The target is mycoredoxin from Actinomycetota: MRLAGDMSAFTMYTTPWCGFCFRLKGQLKREKIDFDEVNIEAQPDAAELVAKINNGNQTVPTLVFSDGSSMTNPSVREVTAKLATL

The starting binder is a nanobody (VHH) of 120 residues: QVQLVESGGGVVQPGRSLRLSCAASGFIFGSIFLGWYRQAPGKQRELVASIIIIDGTTNYADSVKGRFTISRDNSKNTMYLQMNSLKPEDTAVYYCATMYSSPGGNTIYWGQGTQVTVSS

Folding the sequences together gives this model.
């Protein structure tokens, strides 16, 4: 059982024209997994966060989980395995 | 390391034209998207024009359709934004961007920006 007050387990940082982002989002929605989404092209501070995670590169999709950990371009299987540990 | 440099900005009167250039270094393979964005004072950065590399599809913001044309010259690793019939509302810093694809994800690179000012 999740603690009271949990909103979503992670935020996905994306762009509108990112094919990996589109595919991962579709897979997660089919699995009924909720997440927040941030478009980094419009938000410079979000783009900077993504770059810090990725050795200076603004690489998407990048997921940041509620425990502060991150995954870059993961499979849906990797995301679900991570969620099971939270 | 991809670097993008914009040029061609300046101060012009309404109704005039400018052509922006975006020269790329290290821009060789993996690019899937070319775009021009702009940011006016106090506003969020917005997409102005783009090219999807795989099929050449171009897209334009409604505010610039019919006036702006995006193009590229692959032999020079350069893309262009032809801006005709400029209006004061087009005043902004213009940025070029590209997105590359690799097994690790899609990575975006931005230029430093060039100022376009449309005023009498």
């Amino acid at each position: 059982m999740r603690l009271a007050g949990d909103m979503s387990a992670f935020t996905m940082y994306t762009t509108p024209w990112c094919g990996f982002c589109f595919r991962l989002k579709g897979q997660l929605k089919r699995e009924k997994i909720d997440f927040d989404e941030v478009n980094i092209e419009a938000q410079p501070d979000a783009a900077e966060l993504v770059a810090k995670i990725n050795n200076g590169n603004q690489t998407v999709p990048t997921l940041v989980f509620s425990d502060g950990s991150s995954m870059t371009n993961p499979s849906v299987r990797e995301v679900t395995a991570k969620l099971a540990t939270l | 390391q991809v670097q993008l440099v914009e040029s061609g900005g300046g101060v012009v009167q309404p109704g005039r034209s400018l052509r922006l250039s975006c020269a790329a270094s290290g821009f060789i393979f993996g690019s899937i998207f070319l775009g021009w964005y702009r940011q006016a004072p106090g506003k969020q950065r917005e997409l102005v024009a783009s090219i999807i590399i795989i099929d050449g599809t171009t897209n334009y913001a409604d505010s610039v359709k019919g006036r702006f044309t995006i193009s590229r010259d692959n032999s020079k690793n350069t893309m262009y934004l032809q801006m005709n019939s400029l209006k004061p509302e087009d005043t902004a810093v213009y940025y070029c961007a590209t997105m590359y694809s690799s097994p690790g994800g899609n990575t975006i690179y931005w230029g430093q920006g060039t100022q376009v000012t449309v005023s009498s």

The site on the target consists mostly of loops, with F20 contributed by a helix. The nanobody's CDR3 lies along it, with backbone-to-backbone hydrogen bonds from binder N106 to target V60 and from binder I108 to target Q58. The N106 side chain rests against target C18 and F20, and that of I108 against target T15 and I40. Between them, binder T107 touches target N57 and hydrogen-bonds to T59, while the backbone of binder P103 bonds to target N73.

Target W17 is met by binder F33, from CDR1, and by M99, from CDR3, which also reaches target C18. The framework takes part too: binder Y37 and W110 both lie against target E41, and they hydrogen-bond to E41 and Q58 respectively.

Residues are numbered sequentially along each chain, not by an antibody scheme. All structures here are computed, so every effect on binding is a prediction rather than a measurement. Each round alters the working design, meaning the best sequence up to that point.

## Round 1: N106V

With N106V, predicted binding is much stronger, and this becomes the working design. Valine keeps the backbone bond to target V60 and the contact with C18, though it does not pack against F20 in this model. Binder M99 also gains a contact with target E41. The likely benefit is that a compact nonpolar side chain suits these hydrophobic neighbours better than an amide, which gives up favourable bonds to water when buried.

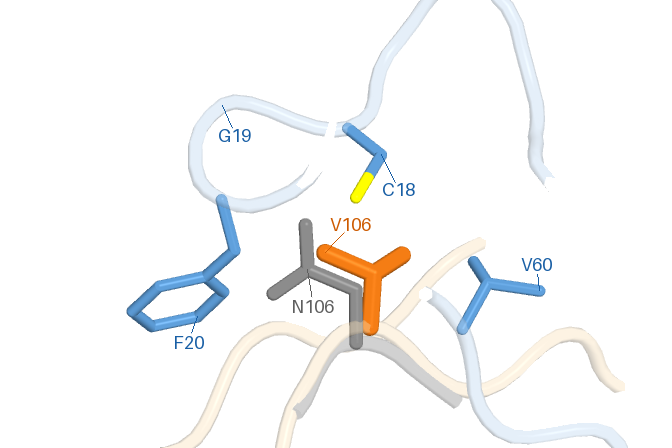
N106V beside target C18, G19, F20 and V60, with the old side chain in gray, the new one in orange and the target's residues in blue. These views use one predicted model apiece and draw its polar contacts as dashes; only those that persist from model to model count as bonds in the text.

## Round 2: I52L and Y100I

Together, I52L and Y100I score above the working design, and both are carried forward. In CDR2, leucine lies against target W17 just as isoleucine does, and binder framework residue L47 now touches that tryptophan as well. Position 100, in CDR3, has no consistent contact with the target before or after. A better fit around W17 is possible, as is an effect on the shape of CDR3, but neither change can be credited alone.

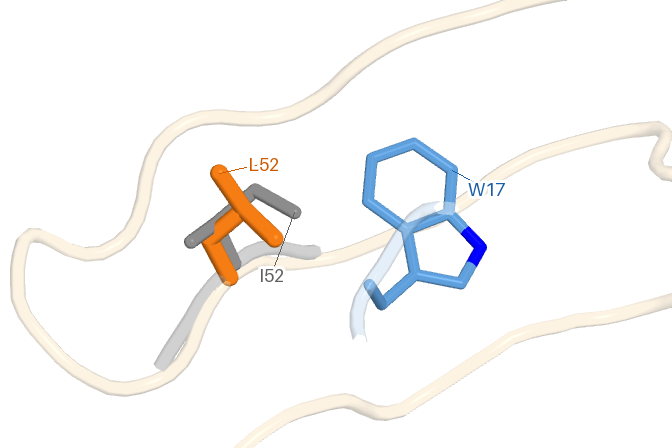
I52L shown with target W17.

## Round 3: V106I

V106I makes the modelled interaction far weaker, so valine stays. In the working design, V106 nestles among target C18, F20 and V60 while making its backbone bond to V60. With isoleucine, the nanobody cannot be placed reliably on the target, leaving no new contacts to read. Isoleucine is only one carbon larger, which suggests that this spot has very little spare room.

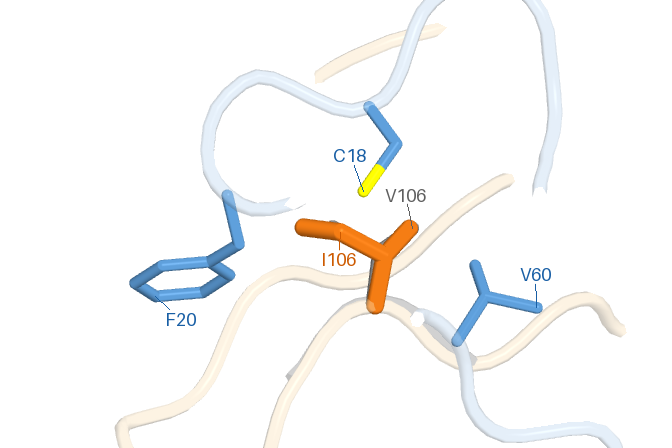
V106I among target C18, F20 and V60.

## Round 4: I32L

Predicted affinity is lower with I32L, and the change is dropped. Either side chain at this CDR1 position only grazes target W17. The contact between binder L47 and W17 disappears, but that is thin evidence for a cause. Isoleucine may instead help shape CDR1, whose next residue, F33, meets W17 directly.

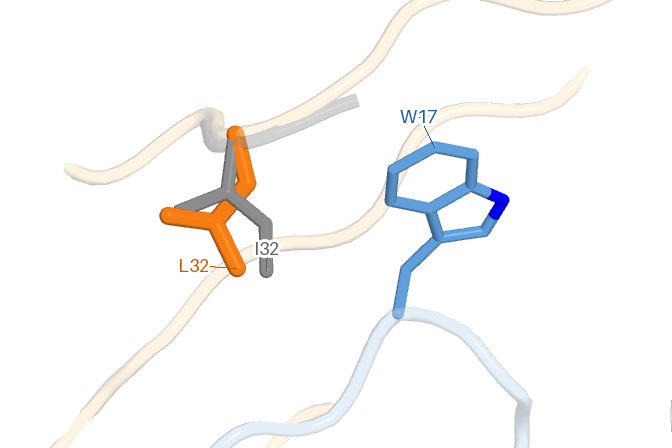
I32L in relation to target W17.

## Round 5: S31V and M99Q

The variant with S31V and M99Q is expected to be a stronger binder, and it becomes the working design. Methionine at 99 lies against target T15, W17 and E41. Glutamine retains the packing against T15 and W17 and adds hydrogen bonds to T15 and E41. Its amide has a similar reach to methionine and can pair with a hydroxyl and a carboxylate, which plausibly explains the gain.

Binder position 31 makes no lasting target contact with either residue, although a contribution from V31 cannot be excluded. Binder L47 loses its contact with W17 here too, so that contact appears dispensable.

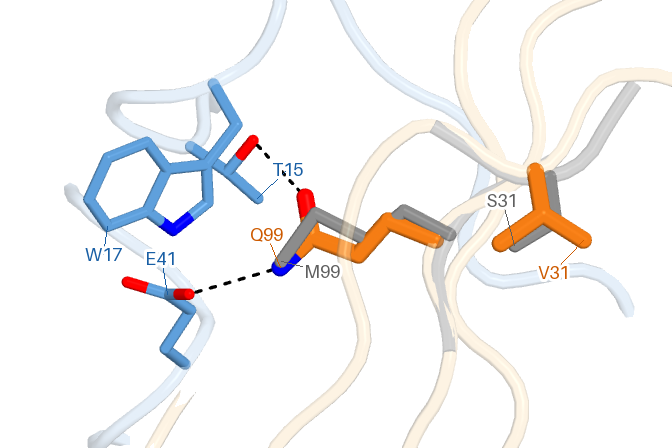
M99Q and S31V, with target T15, W17 and E41.

## Round 6: S102G and G104Y

Combining S102G with G104Y weakens predicted binding, and neither is kept. Binder position 102 still only brushes target F20, and the large tyrosine at 104 engages target T59, T72 and N73 no more than glycine does. Between them, binder P103 loses its backbone hydrogen bond to N73. Glycine allows backbone angles that other residues resist, so moving it within the loop may disturb the turn that presents P103.

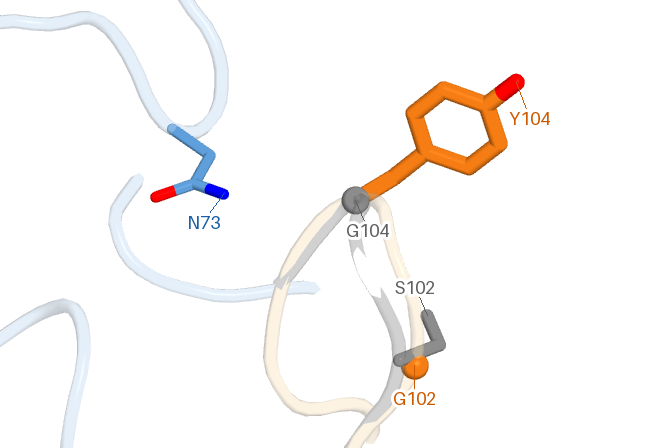
G104Y and S102G, with target N73.

## Round 7: G105F and I108H

G105F with I108H scores far below the working design and is set aside. Beforehand, binder G105 sits lightly against target F20, T59, V60 and N73, while I108 covers T15 and I40. The variant yields no trustworthy model of the complex. A phenyl ring could crowd the loop, and histidine could be too polar a replacement for isoleucine, but these possibilities cannot be separated.

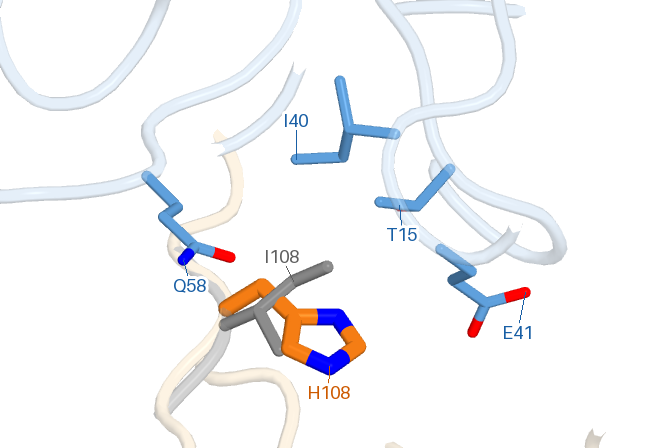
I108H with target T15, I40, E41 and Q58.

## Round 8: F33L and I108R

Predicted affinity is much lower with F33L and I108R, so the working design stands. Leucine at 33 still meets target W17. Arginine at 108 keeps the backbone bond to target Q58, adds packing and hydrogen bonding there, and forms a salt bridge with E41, but it no longer covers T15 and I40. Elsewhere, binder Q44 touches target P44, and binder T107 touches target N57.

New contacts need not add up to a better interface. The polar gains may fail to repay the lost nonpolar packing, and removing the aromatic ring beside W17 may also carry a cost.

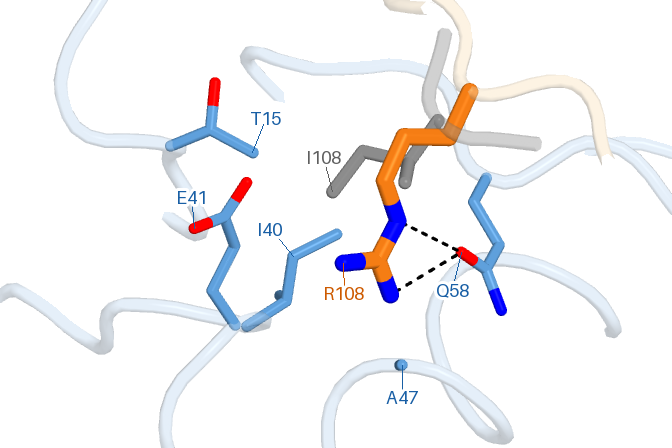
I108R with target T15, I40, E41, A47 and Q58.

## Round 9: I32D

The modelled interaction gets weaker with I32D, which is not retained. Aspartate loses the light touch on target W17, and binder Q99 stops packing against target T15. New framework contacts, from binder Q44 to target A42 and from binder R45 to the backbone of target E41, do not make up the difference. Since leucine also does worse here, the shape of isoleucine may matter as well as its nonpolar character.

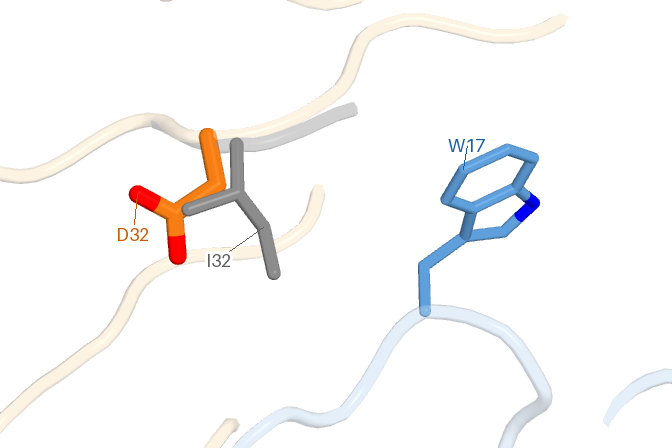
I32D in relation to target W17.

## Round 10: Q99I and V106N

With Q99I and V106N, predicted binding is far weaker, and both are discarded. Isoleucine at 99 cannot make glutamine's hydrogen bonds to target T15 and E41, and it only skims T15 and W17. Binder I108 trades its packing against target T15 and I40 for Q58, while binder L47 regains W17.

Asparagine at 106 has the same partners as valine: target C18, F20 and the V60 backbone. This reverses the favourable change of round 1, however, so both positions probably contribute to the loss.

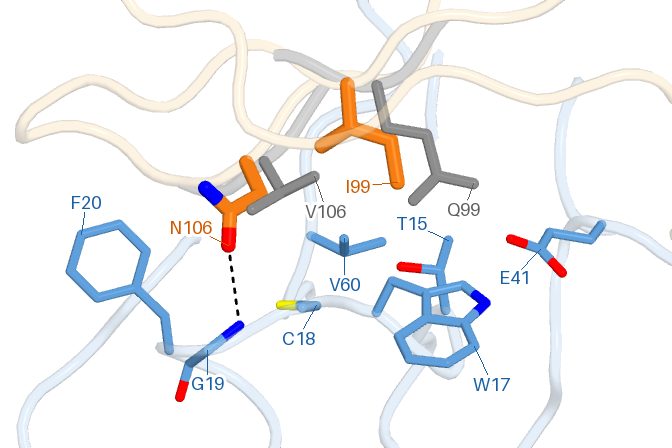
V106N and Q99I, with target T15, W17, C18, F20, E41 and V60.

## Round 11: I32T and I108V

A design carrying I32T and I108V is expected to be a much weaker binder and is not adopted. Valine at 108 preserves the backbone bond to target Q58 but loses the packing against T15 and I40. Threonine at 32 has no stable contact with the target, and binder Q99 no longer packs against target W17. Valine may simply be too short for position 108, though the change at 32 could account for part of the result.

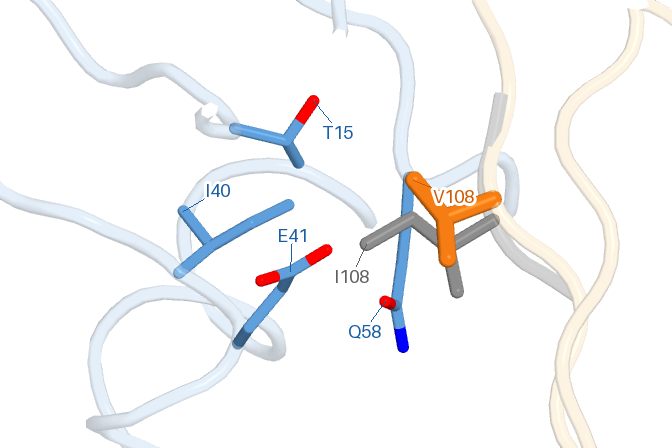
I108V with target T15, I40, E41 and Q58.

## Round 12: G105Y

G105Y alone scores far below the working design, so glycine remains. Tyrosine presses against target T59, replacing glycine's faint contacts with F20, T59, V60 and N73, and the backbone bond from binder P103 to target N73 is lost. The loop probably passes too close to the target here to take a large ring without shifting.

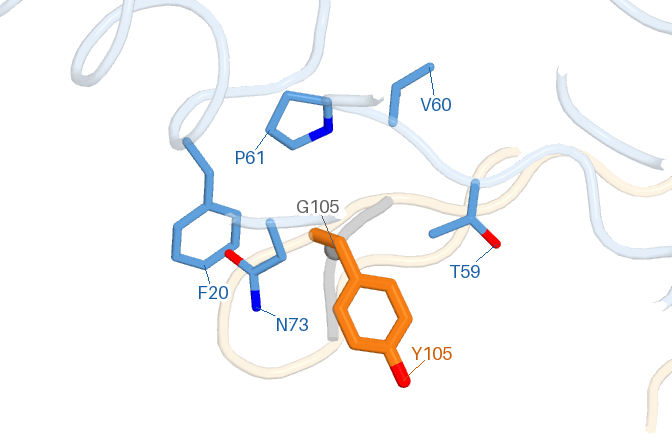
G105Y with target F20, T59, V60, P61 and N73.

## Round 13: G104Y and T107S

Pairing G104Y with T107S gives much lower predicted affinity, and the pair is dropped. Serine at 107 keeps the hydrogen bond to target T59, and position 104 stays in marginal contact with T59, T72 and N73. The contacts do not explain so large a loss. G104Y also appears in round 6, which casts suspicion on it, but neither round tests it alone.

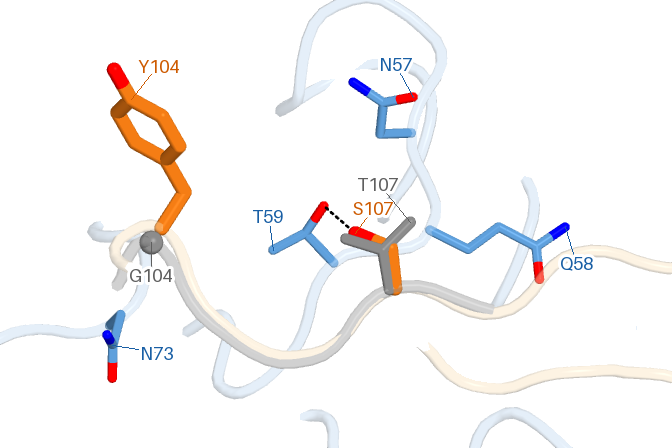
T107S and G104Y, with target N57, Q58, T59 and N73.

## Round 14: L52V and S101F

The modelled interaction becomes much weaker with L52V and S101F, leaving the working design as it is. Valine at 52 still rests against target W17. Phenylalanine at 101 packs against target F20, which serine hardly reaches, but binder V106 loses its own contact with F20. The new ring may be displacing a more useful interaction, although the shorter side chain at 52 could also play a part.

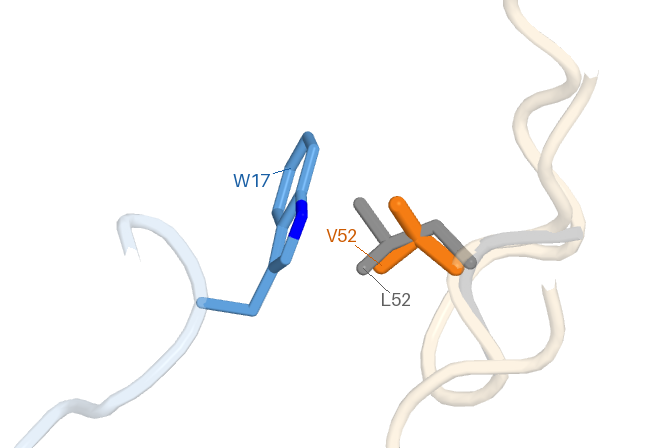
L52V shown with target W17.

## Round 15: T107Y and Y109W

Predicted binding is far weaker after T107Y and Y109W, and neither goes forward. In the working design, binder T107 hydrogen-bonds to target T59, and Y109 just grazes target N57. The variant's placement is too uncertain to interpret. Both changes add bulk beside I108, so they might disrupt the stretch of CDR3 that pairs with the target backbone.

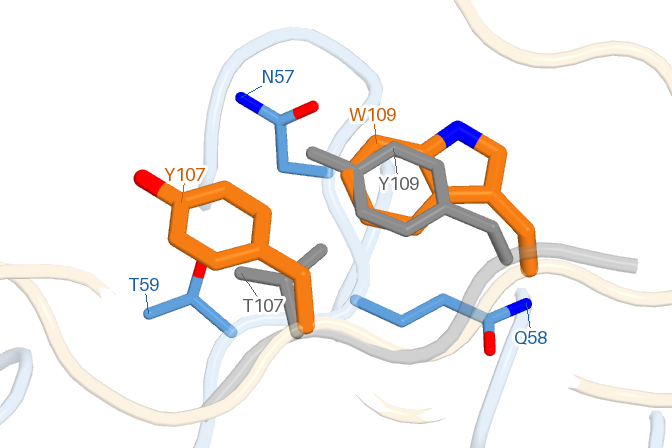
T107Y and Y109W, with target N57, Q58 and T59.

## Round 16: S102D and V106T

S102D together with V106T scores far below the working design and is rejected. Threonine at 106 keeps the contact with target C18 and the backbone bond to V60 but loses F20. Aspartate at 102 remains at the edge of F20, and binder T107 gains a contact with target N57.

Threonine is close to valine in shape, with a hydroxyl in place of a methyl group, so the result fits a preference for a nonpolar residue at 106. The added charge at 102 may contribute as well.

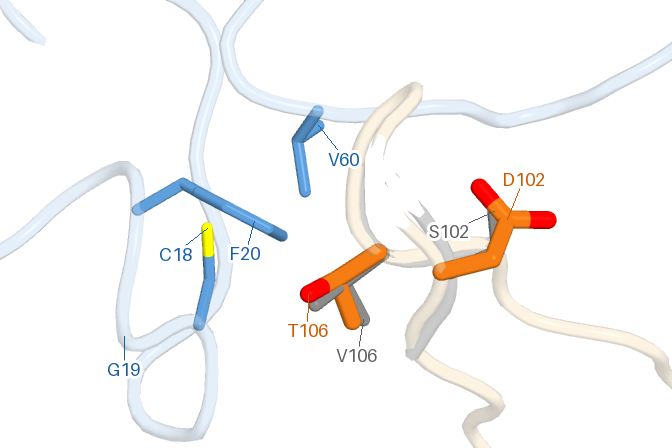
V106T and S102D, with target C18, G19, F20 and V60.

## Round 17: L52K

L52K leaves predicted affinity about the same, and the working design keeps leucine. Lysine gives up the packing against target W17 and finds no steady partner in its place. That contact therefore seems to contribute little in this design, a further reason not to assign the gain in round 2 to I52L alone.

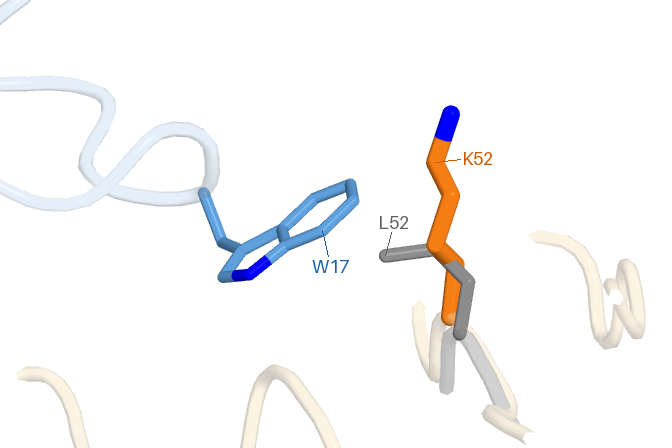
L52K shown with target W17.

## The final design

The best design overall is the one from round 5, which carries S31V, I52L, M99Q, Y100I and N106V. Its predicted binding is much stronger than that of the start, and its interface is modelled with confidence.

Its sequence is: QVQLVESGGGVVQPGRSLRLSCAASGFIFGVIFLGWYRQAPGKQRELVASILIIDGTTNYADSVKGRFTISRDNSKNTMYLQMNSLKPEDTAVYYCATQISSPGGVTIYWGQGTQVTVSS

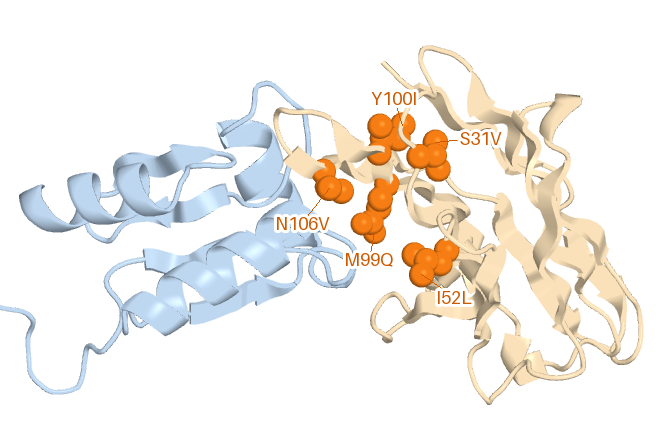
The whole final complex, with the target in pale blue, the binder in pale orange and the side chains that differ from the start as orange spheres.

## What this target wants from a binder

The predictions favour a CDR3 that pairs its backbone with target Q58 and V60 and presents closely fitted nonpolar side chains. The clearest case is binder position 106, where valine beside target C18 and F20 does far better than polar asparagine or the slightly larger isoleucine. At 108, the favoured residue is isoleucine, covering target T15 and I40, although its alternatives appear only in paired changes.

Polar groups are favoured where they have partners: binder Q99 with target T15 and E41, again on the evidence of paired changes, and binder T107 with target T59. The best design also retains binder F33 against target W17, and hydrogen bonds from binder Y37, W110 and the P103 backbone to target E41, Q58 and N73 respectively. Isoleucine is preferred at binder position 32 despite its slight contact, whereas position 52 tolerates lysine.

The predictions argue against a bulky residue at binder G105 and, less directly, at 101, 104 and 107. They also give no support to trading the snug nonpolar packing at 106 and 108 for extra polar contacts.